# Designing an antibody Fv against a mycobacterial DNA-binding protein

The target is a DNA-binding protein from Mycobacteriaceae: MTHSPEYESLKHASNRTGISVWTLREKIASGELRAYRFSDKPGAAIRVRRVDVDALFKPVIPDTIYAGQRRK

The starting Fv, with VH and VL each numbered sequentially: VH: EVQLVESGGGLVQPGGSLRLSCAASGFTVGDYIIHWVRQAPGKGLEWVASIAVFIEFISYADSVKGRFTISADTSKNTAYLQMNSLRAEDTAVYYCARVTYRYTPYSGWVPIFDYWGQGTLVTVSS VL: DIQMTQSPSSLSASVGDRVTITCRASQSISSKLAWYQQKPGKAPKLLIYSASSLQSGVPSRFSGSRSGTDFTLTISSLQPEDFATYYCQQSYQFPRITFGQGTKVEIK

All structures and outcomes here are computed predictions of the interface, and none has been checked by experiment.

## Candidate 1

Four replacements come together: VH Asp31Tyr, Phe54Met and Phe57Val, and VL Phe94Ile. VH Asp31 forms a salt bridge with target Arg37, Phe54 grazes target Arg37 and Ile46, and Phe57 lies against target Arg25, Glu26 and Ala29. VL Phe94 covers target Ala29 and Ser30.

Predicted affinity is far lower, so the starting design remains the parent. No reliable pose emerges. Losing three rings and a salt bridge together may be too much, but the effects cannot be separated.

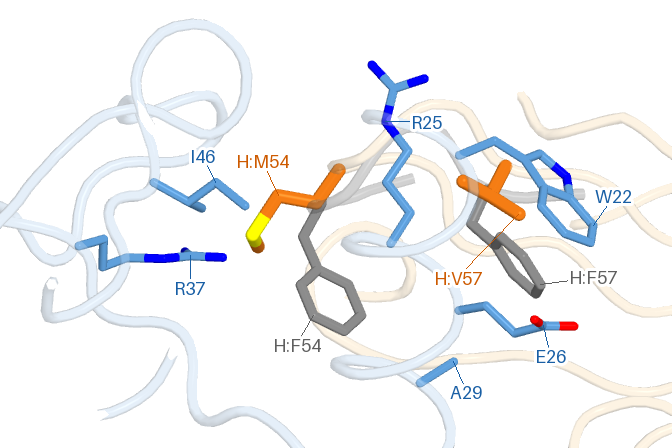
VH Phe57Val and Phe54Met are overlaid on the parent's pose near target Arg25, Glu26, Ala29 and Ile46, with old side chains gray, new ones orange and target residues blue. Each close-up shows one of several predicted models, with close polar atoms joined by dashes; the description keeps to bonds found in a majority of the models.

## Candidate 2

VH Tyr101Asp changes a CDR-H3 residue that rests on target Ala29 and Gly31 and hydrogen-bonds to the Ala29 backbone.

The candidate ranks far worse and cannot be placed with confidence. A short carboxylate probably can neither cover this helix end nor donate a hydrogen bond to its carbonyls.

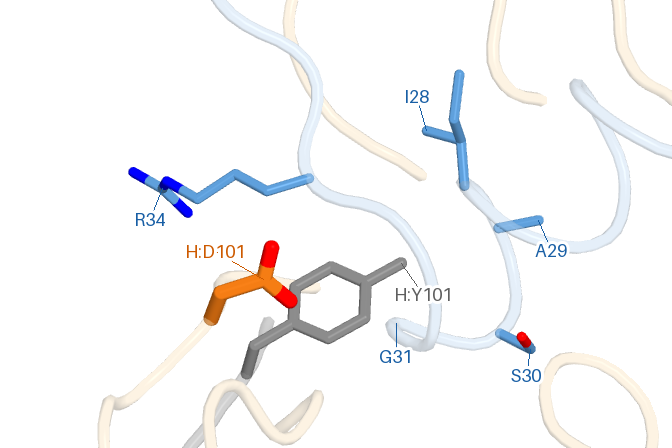
VH Tyr101Asp is shown with target Ile28, Ala29, Ser30 and Gly31.

## Candidate 3

This set combines VH Asp31Ala, Glu56Asp, Phe57Leu and Tyr101Arg. Asp31 and Glu56 pair with target Arg37 and Arg25, respectively, while Phe57 and Tyr101 both meet target Ala29.

It is predicted to bind much worse, with no dependable pose. Given candidate 2, losing VH Tyr101 is a plausible cause, though any of the four could contribute.

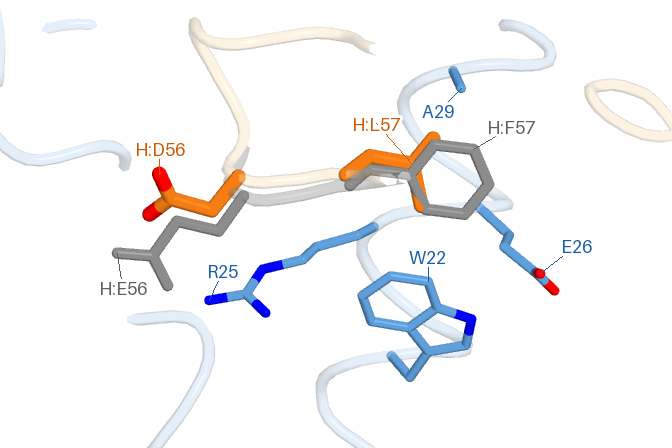
VH Phe57Leu and Glu56Asp appear beside target Trp22, Arg25, Glu26 and Ala29.

## Candidate 4

VH Ile55Leu and Phe57Thr accompany VL Lys32Leu and Pro95Ala. In CDR-H2, Ile55 nestles among target Arg25, Ile28, Ala29 and Ile46, and its backbone hydrogen-bonds to Arg25. Its neighbour Phe57 lies along the same helix. VL Lys32 and Pro95 only brush target Glu32 and Glu26, respectively.

The combination is expected to reduce affinity, and its placement is uncertain. The VH replacements disturb more contact, which makes them the likelier suspects.

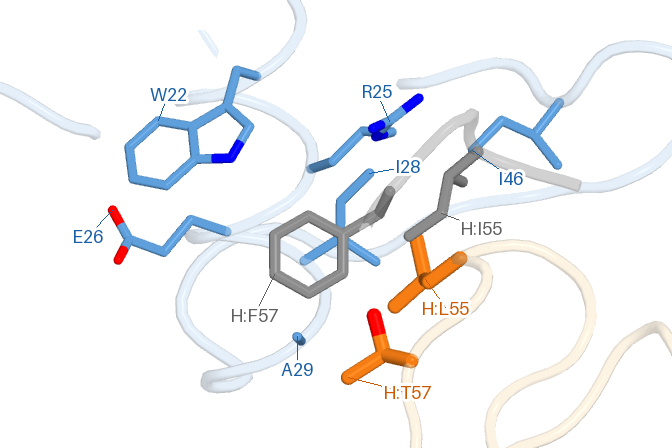
VH Ile55Leu and Phe57Thr are drawn with target Arg25, Glu26, Ile28, Ala29 and Ile46.

## Candidate 5

VH Tyr106Ser alters a CDR-H3 residue with no lasting target contact.

This one ranks worse and yields no trustworthy pose. The contacts do not explain why; the tyrosine may help shape the loop.

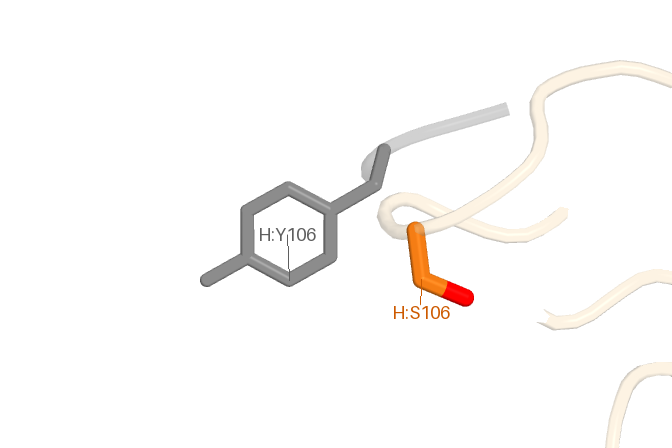
VH Tyr106Ser is shown with no target residue close enough to draw.

## Candidate 6

VH Glu56Tyr puts an aromatic ring in place of the carboxylate paired with target Arg25.

Predicted affinity is essentially unchanged, and the parent stays. The tyrosine lies against target Arg25, so ring packing apparently compensates for the lost salt bridge.

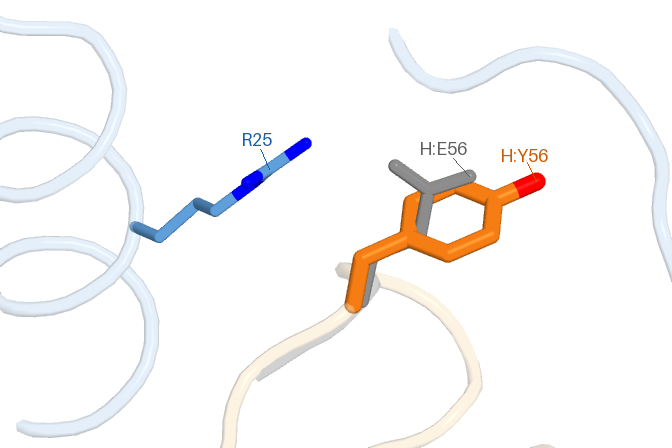
VH Glu56Tyr sits next to target Arg25.

## Candidate 7

VH Asp31Trp replaces the CDR-H1 salt-bridge partner of target Arg37.

The replacement is expected to enhance affinity, and this candidate becomes the parent. The indole packs against target Arg37, Ala44 and Ile46, although VH Pro111 loses contact with target Ser30. Burying this largely nonpolar patch is probably worth more than an exposed ion pair.

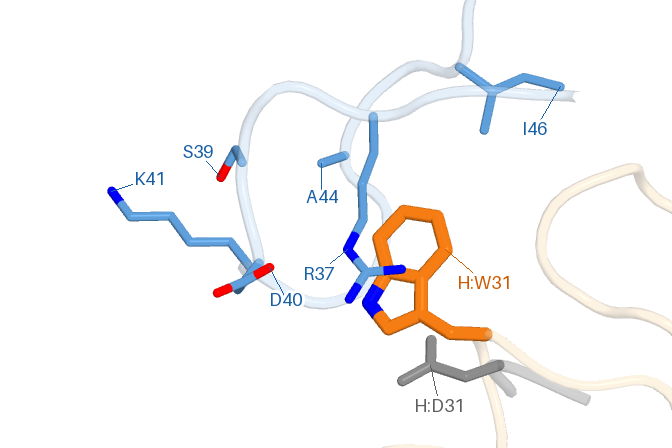
VH Asp31Trp is shown with target Arg37, Ala44 and Ile46.

## Candidate 8

VH Ile55Tyr changes the residue now seated against target Arg25, Ile28 and Ala29.

Predicted affinity falls sharply, and no convincing pose remains. The site probably fits a compact aliphatic group too closely to admit a long ring.

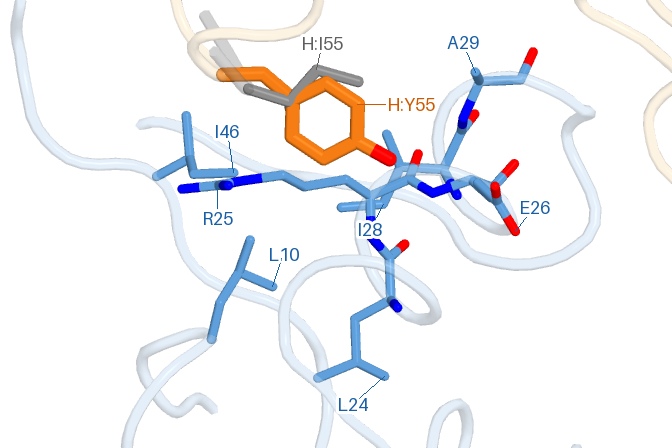
VH Ile55Tyr is overlaid on the parent's pose among target Arg25, Ile28, Ala29 and Ile46.

## Candidate 9

VH Glu56Pro revisits the partner of target Arg25.

The candidate ranks far worse, with its docking unresolved. Since tyrosine is tolerated here, lost charge alone is an unlikely explanation. Proline may distort the backbone beside VH Ile55, and it offers the arginine little in return.

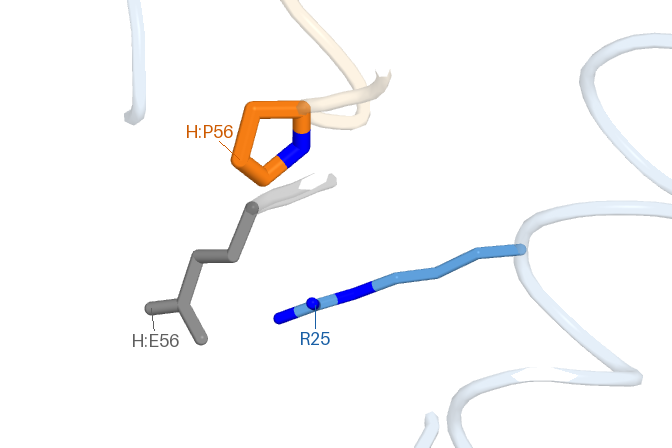
VH Glu56Pro appears alongside target Arg25.

## Candidate 10

VL Phe94Leu changes the CDR-L3 ring that covers target Ala29 and Ser30.

It is predicted to bind worse and is dropped. Leucine keeps the contact with target Ser30 but loses Ala29, suggesting that its branched shape fits this surface less well.

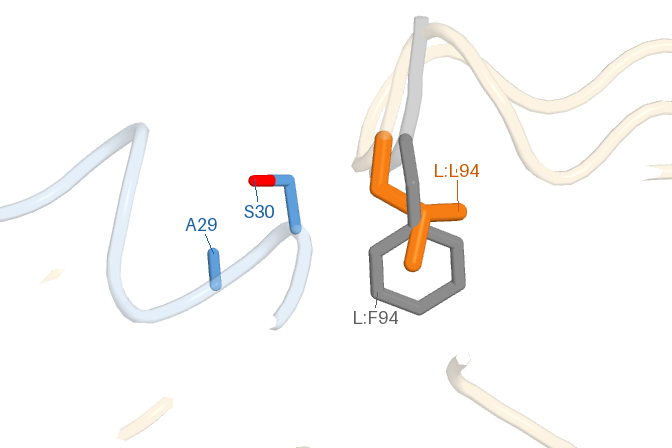
VL Phe94Leu is drawn against target Ala29 and Ser30.

## Candidate 11

VH Phe57Leu, part of candidate 3, now comes alone. In the parent, the ring touches target Glu26 and Ala29.

Predicted affinity is higher, making this the new parent, with VH Trp31 and Leu57. Leucine retains only the contact with target Glu26, so added contact does not explain the gain. A smaller side chain may let the loop settle more comfortably against the helix.

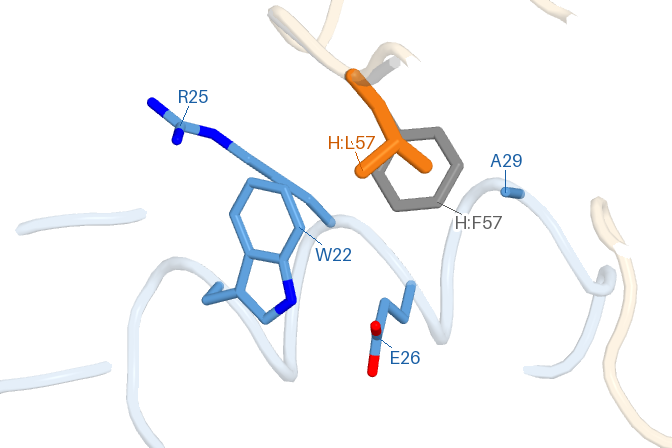
VH Phe57Leu is shown with target Trp22, Arg25, Glu26 and Ala29.

## Candidate 12

VH Ile55Asp introduces a charge at the position facing target Arg25, Ile28 and Ala29.

This is expected to reduce affinity greatly, and no credible pose is found. Despite the nearby arginine, the site is largely nonpolar, and stripping water from a carboxylate there is probably costly.

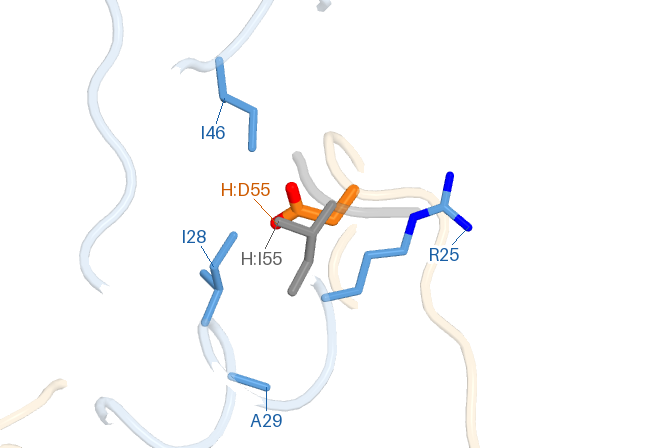
VH Ile55Asp is overlaid on the parent's pose near target Arg25, Ile28, Ala29 and Ile46.

## Candidate 13

VL Phe94Leu returns, now alongside VH Leu57. The parent's phenylalanine still spans target Ala29 and Ser30.

The candidate ranks far worse. This time leucine holds target Ala29 and loses Ser30. In both backgrounds it reaches only one of the pair, which suggests a poor fit but does not explain the larger penalty here.

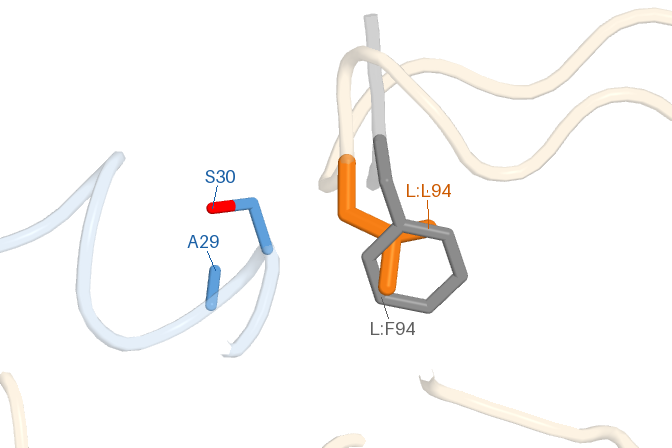
VL Phe94Leu appears with target Ala29 and Ser30.

## Candidate 14

The replacements are VH Trp31Ser, Ile33Glu, Ile55Gly and Tyr101Phe. Trp31 covers target Arg37, Ala44 and Ile46, while Ile33 and Ile55 both meet target Ala29. Tyr101 now hydrogen-bonds to the backbone of target Ile28 and Ala29.

Predicted affinity is far lower, and the Fv has no well-defined placement. Removing two packing side chains and a hydroxyl while adding a charge near target Ala29 leaves several possible causes.

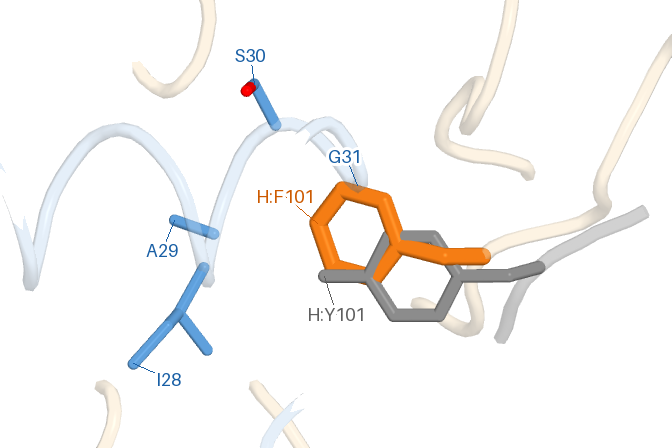
VH Tyr101Phe is overlaid on the parent's pose beside target Ile28, Ala29, Ser30 and Gly31.

## Candidate 15

VH Trp31Asp, Glu56Asp, Leu57Tyr and Ile112Val come together. Trp31 sits on the patch around target Arg37, Glu56 pairs with target Arg25, and Leu57 touches target Glu26. Ile112 has no persistent target contact.

The set is predicted to bind much worse. Both aspartates form salt bridges, and VH Tyr57 reaches target Trp22, Arg25 and Glu26. However, the indole's packing is gone, VH Trp109 loses target Gly31, and Val112 still makes no steady contact. Undoing the gain of candidate 7 probably accounts for part of the drop.

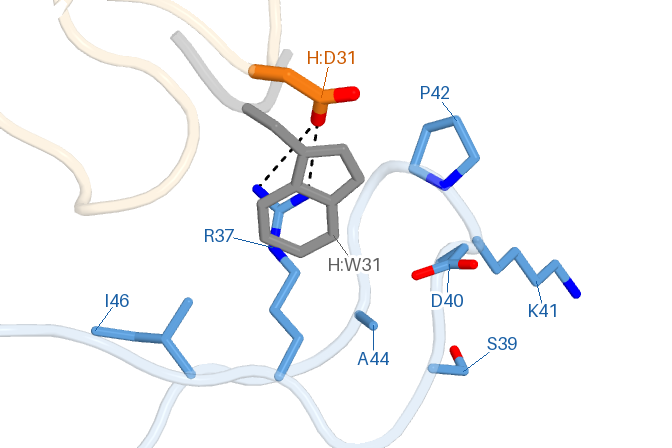
VH Trp31Asp is shown with target Arg37, Ala44 and Ile46.

## Candidate 16

VH Ile33Asn and Phe54Tyr join VL Lys32Arg and Phe94Ala. VH Ile33 rests on target Ala29, and Phe54 skims target Ile28 and Ile46. VL Lys32 barely reaches target Glu32, while Phe94 covers target Ala29 and Ser30.

The candidate ranks better, and all four replacements are kept. VH Tyr54 packs against target Ile28 and Ile46, while Asn33 only grazes Ala29. VL Arg32 hydrogen-bonds to the backbone of target Ser30, Ala94 touches Ser30, and Pro95 gains contact with Ala29. The small alanine may let CDR-L3 approach more closely than leucine does, but no replacement can be credited individually.

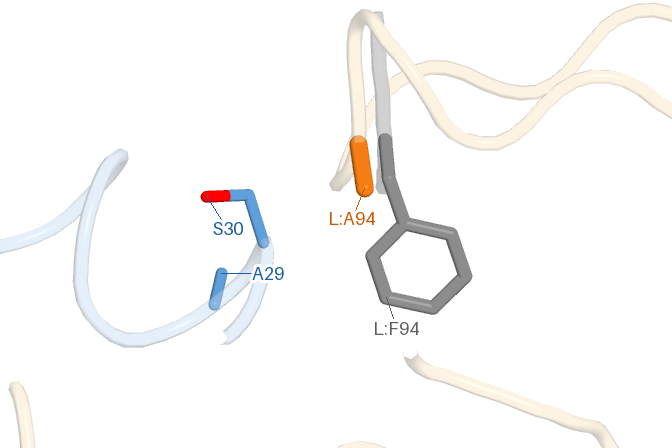
VL Phe94Ala is drawn beside target Ala29 and Ser30.

## What this target wants from a binder

Candidate 16 is the best design overall. It ranks far better than the start, with a moderately confident predicted interface, and carries VH Asp31Trp, Ile33Asn, Phe54Tyr and Phe57Leu, plus VL Lys32Arg and Phe94Ala.

Its sequence is: VH: EVQLVESGGGLVQPGGSLRLSCAASGFTVGWYNIHWVRQAPGKGLEWVASIAVYIELISYADSVKGRFTISADTSKNTAYLQMNSLRAEDTAVYYCARVTYRYTPYSGWVPIFDYWGQGTLVTVSS VL: DIQMTQSPSSLSASVGDRVTITCRASQSISSRLAWYQQKPGKAPKLLIYSASSLQSGVPSRFSGSRSGTDFTLTISSLQPEDFATYYCQQSYQAPRITFGQGTKVEIK

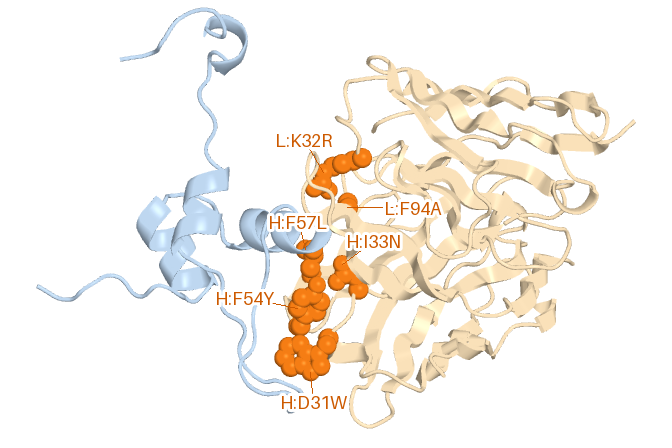
The whole final complex shows the target in pale blue and the binder in pale orange, with side chains that differ from the start as orange spheres.

The predictions favor close packing around the target helix bearing Arg25, Ile28 and Ala29. They prefer a compact, nonpolar isoleucine at VH 55 and a tyrosine at VH 101 that hydrogen-bonds to the helix end. Tryptophan at VH 31 covers target Arg37, Ala44 and Ile46. Leucine outranks phenylalanine at VH 57 and finally contacts target Trp22, Arg25 and Glu26. At VH 56, either glutamate or tyrosine can engage target Arg25.

VH Trp109 covers target Gly31 and Arg34, and VH Pro111 again meets target Ser30. VH Asn33 and Tyr54 with VL Arg32 and Ala94 are supported only as a group.

The predictions disfavor tyrosine or aspartate at VH 55, proline at VH 56, aspartate at VH 101, serine at VH 106 and leucine at VL 94. Overall, they appear to reward nonpolar fit and hydrogen bonds to the target backbone more than salt bridges to its arginines.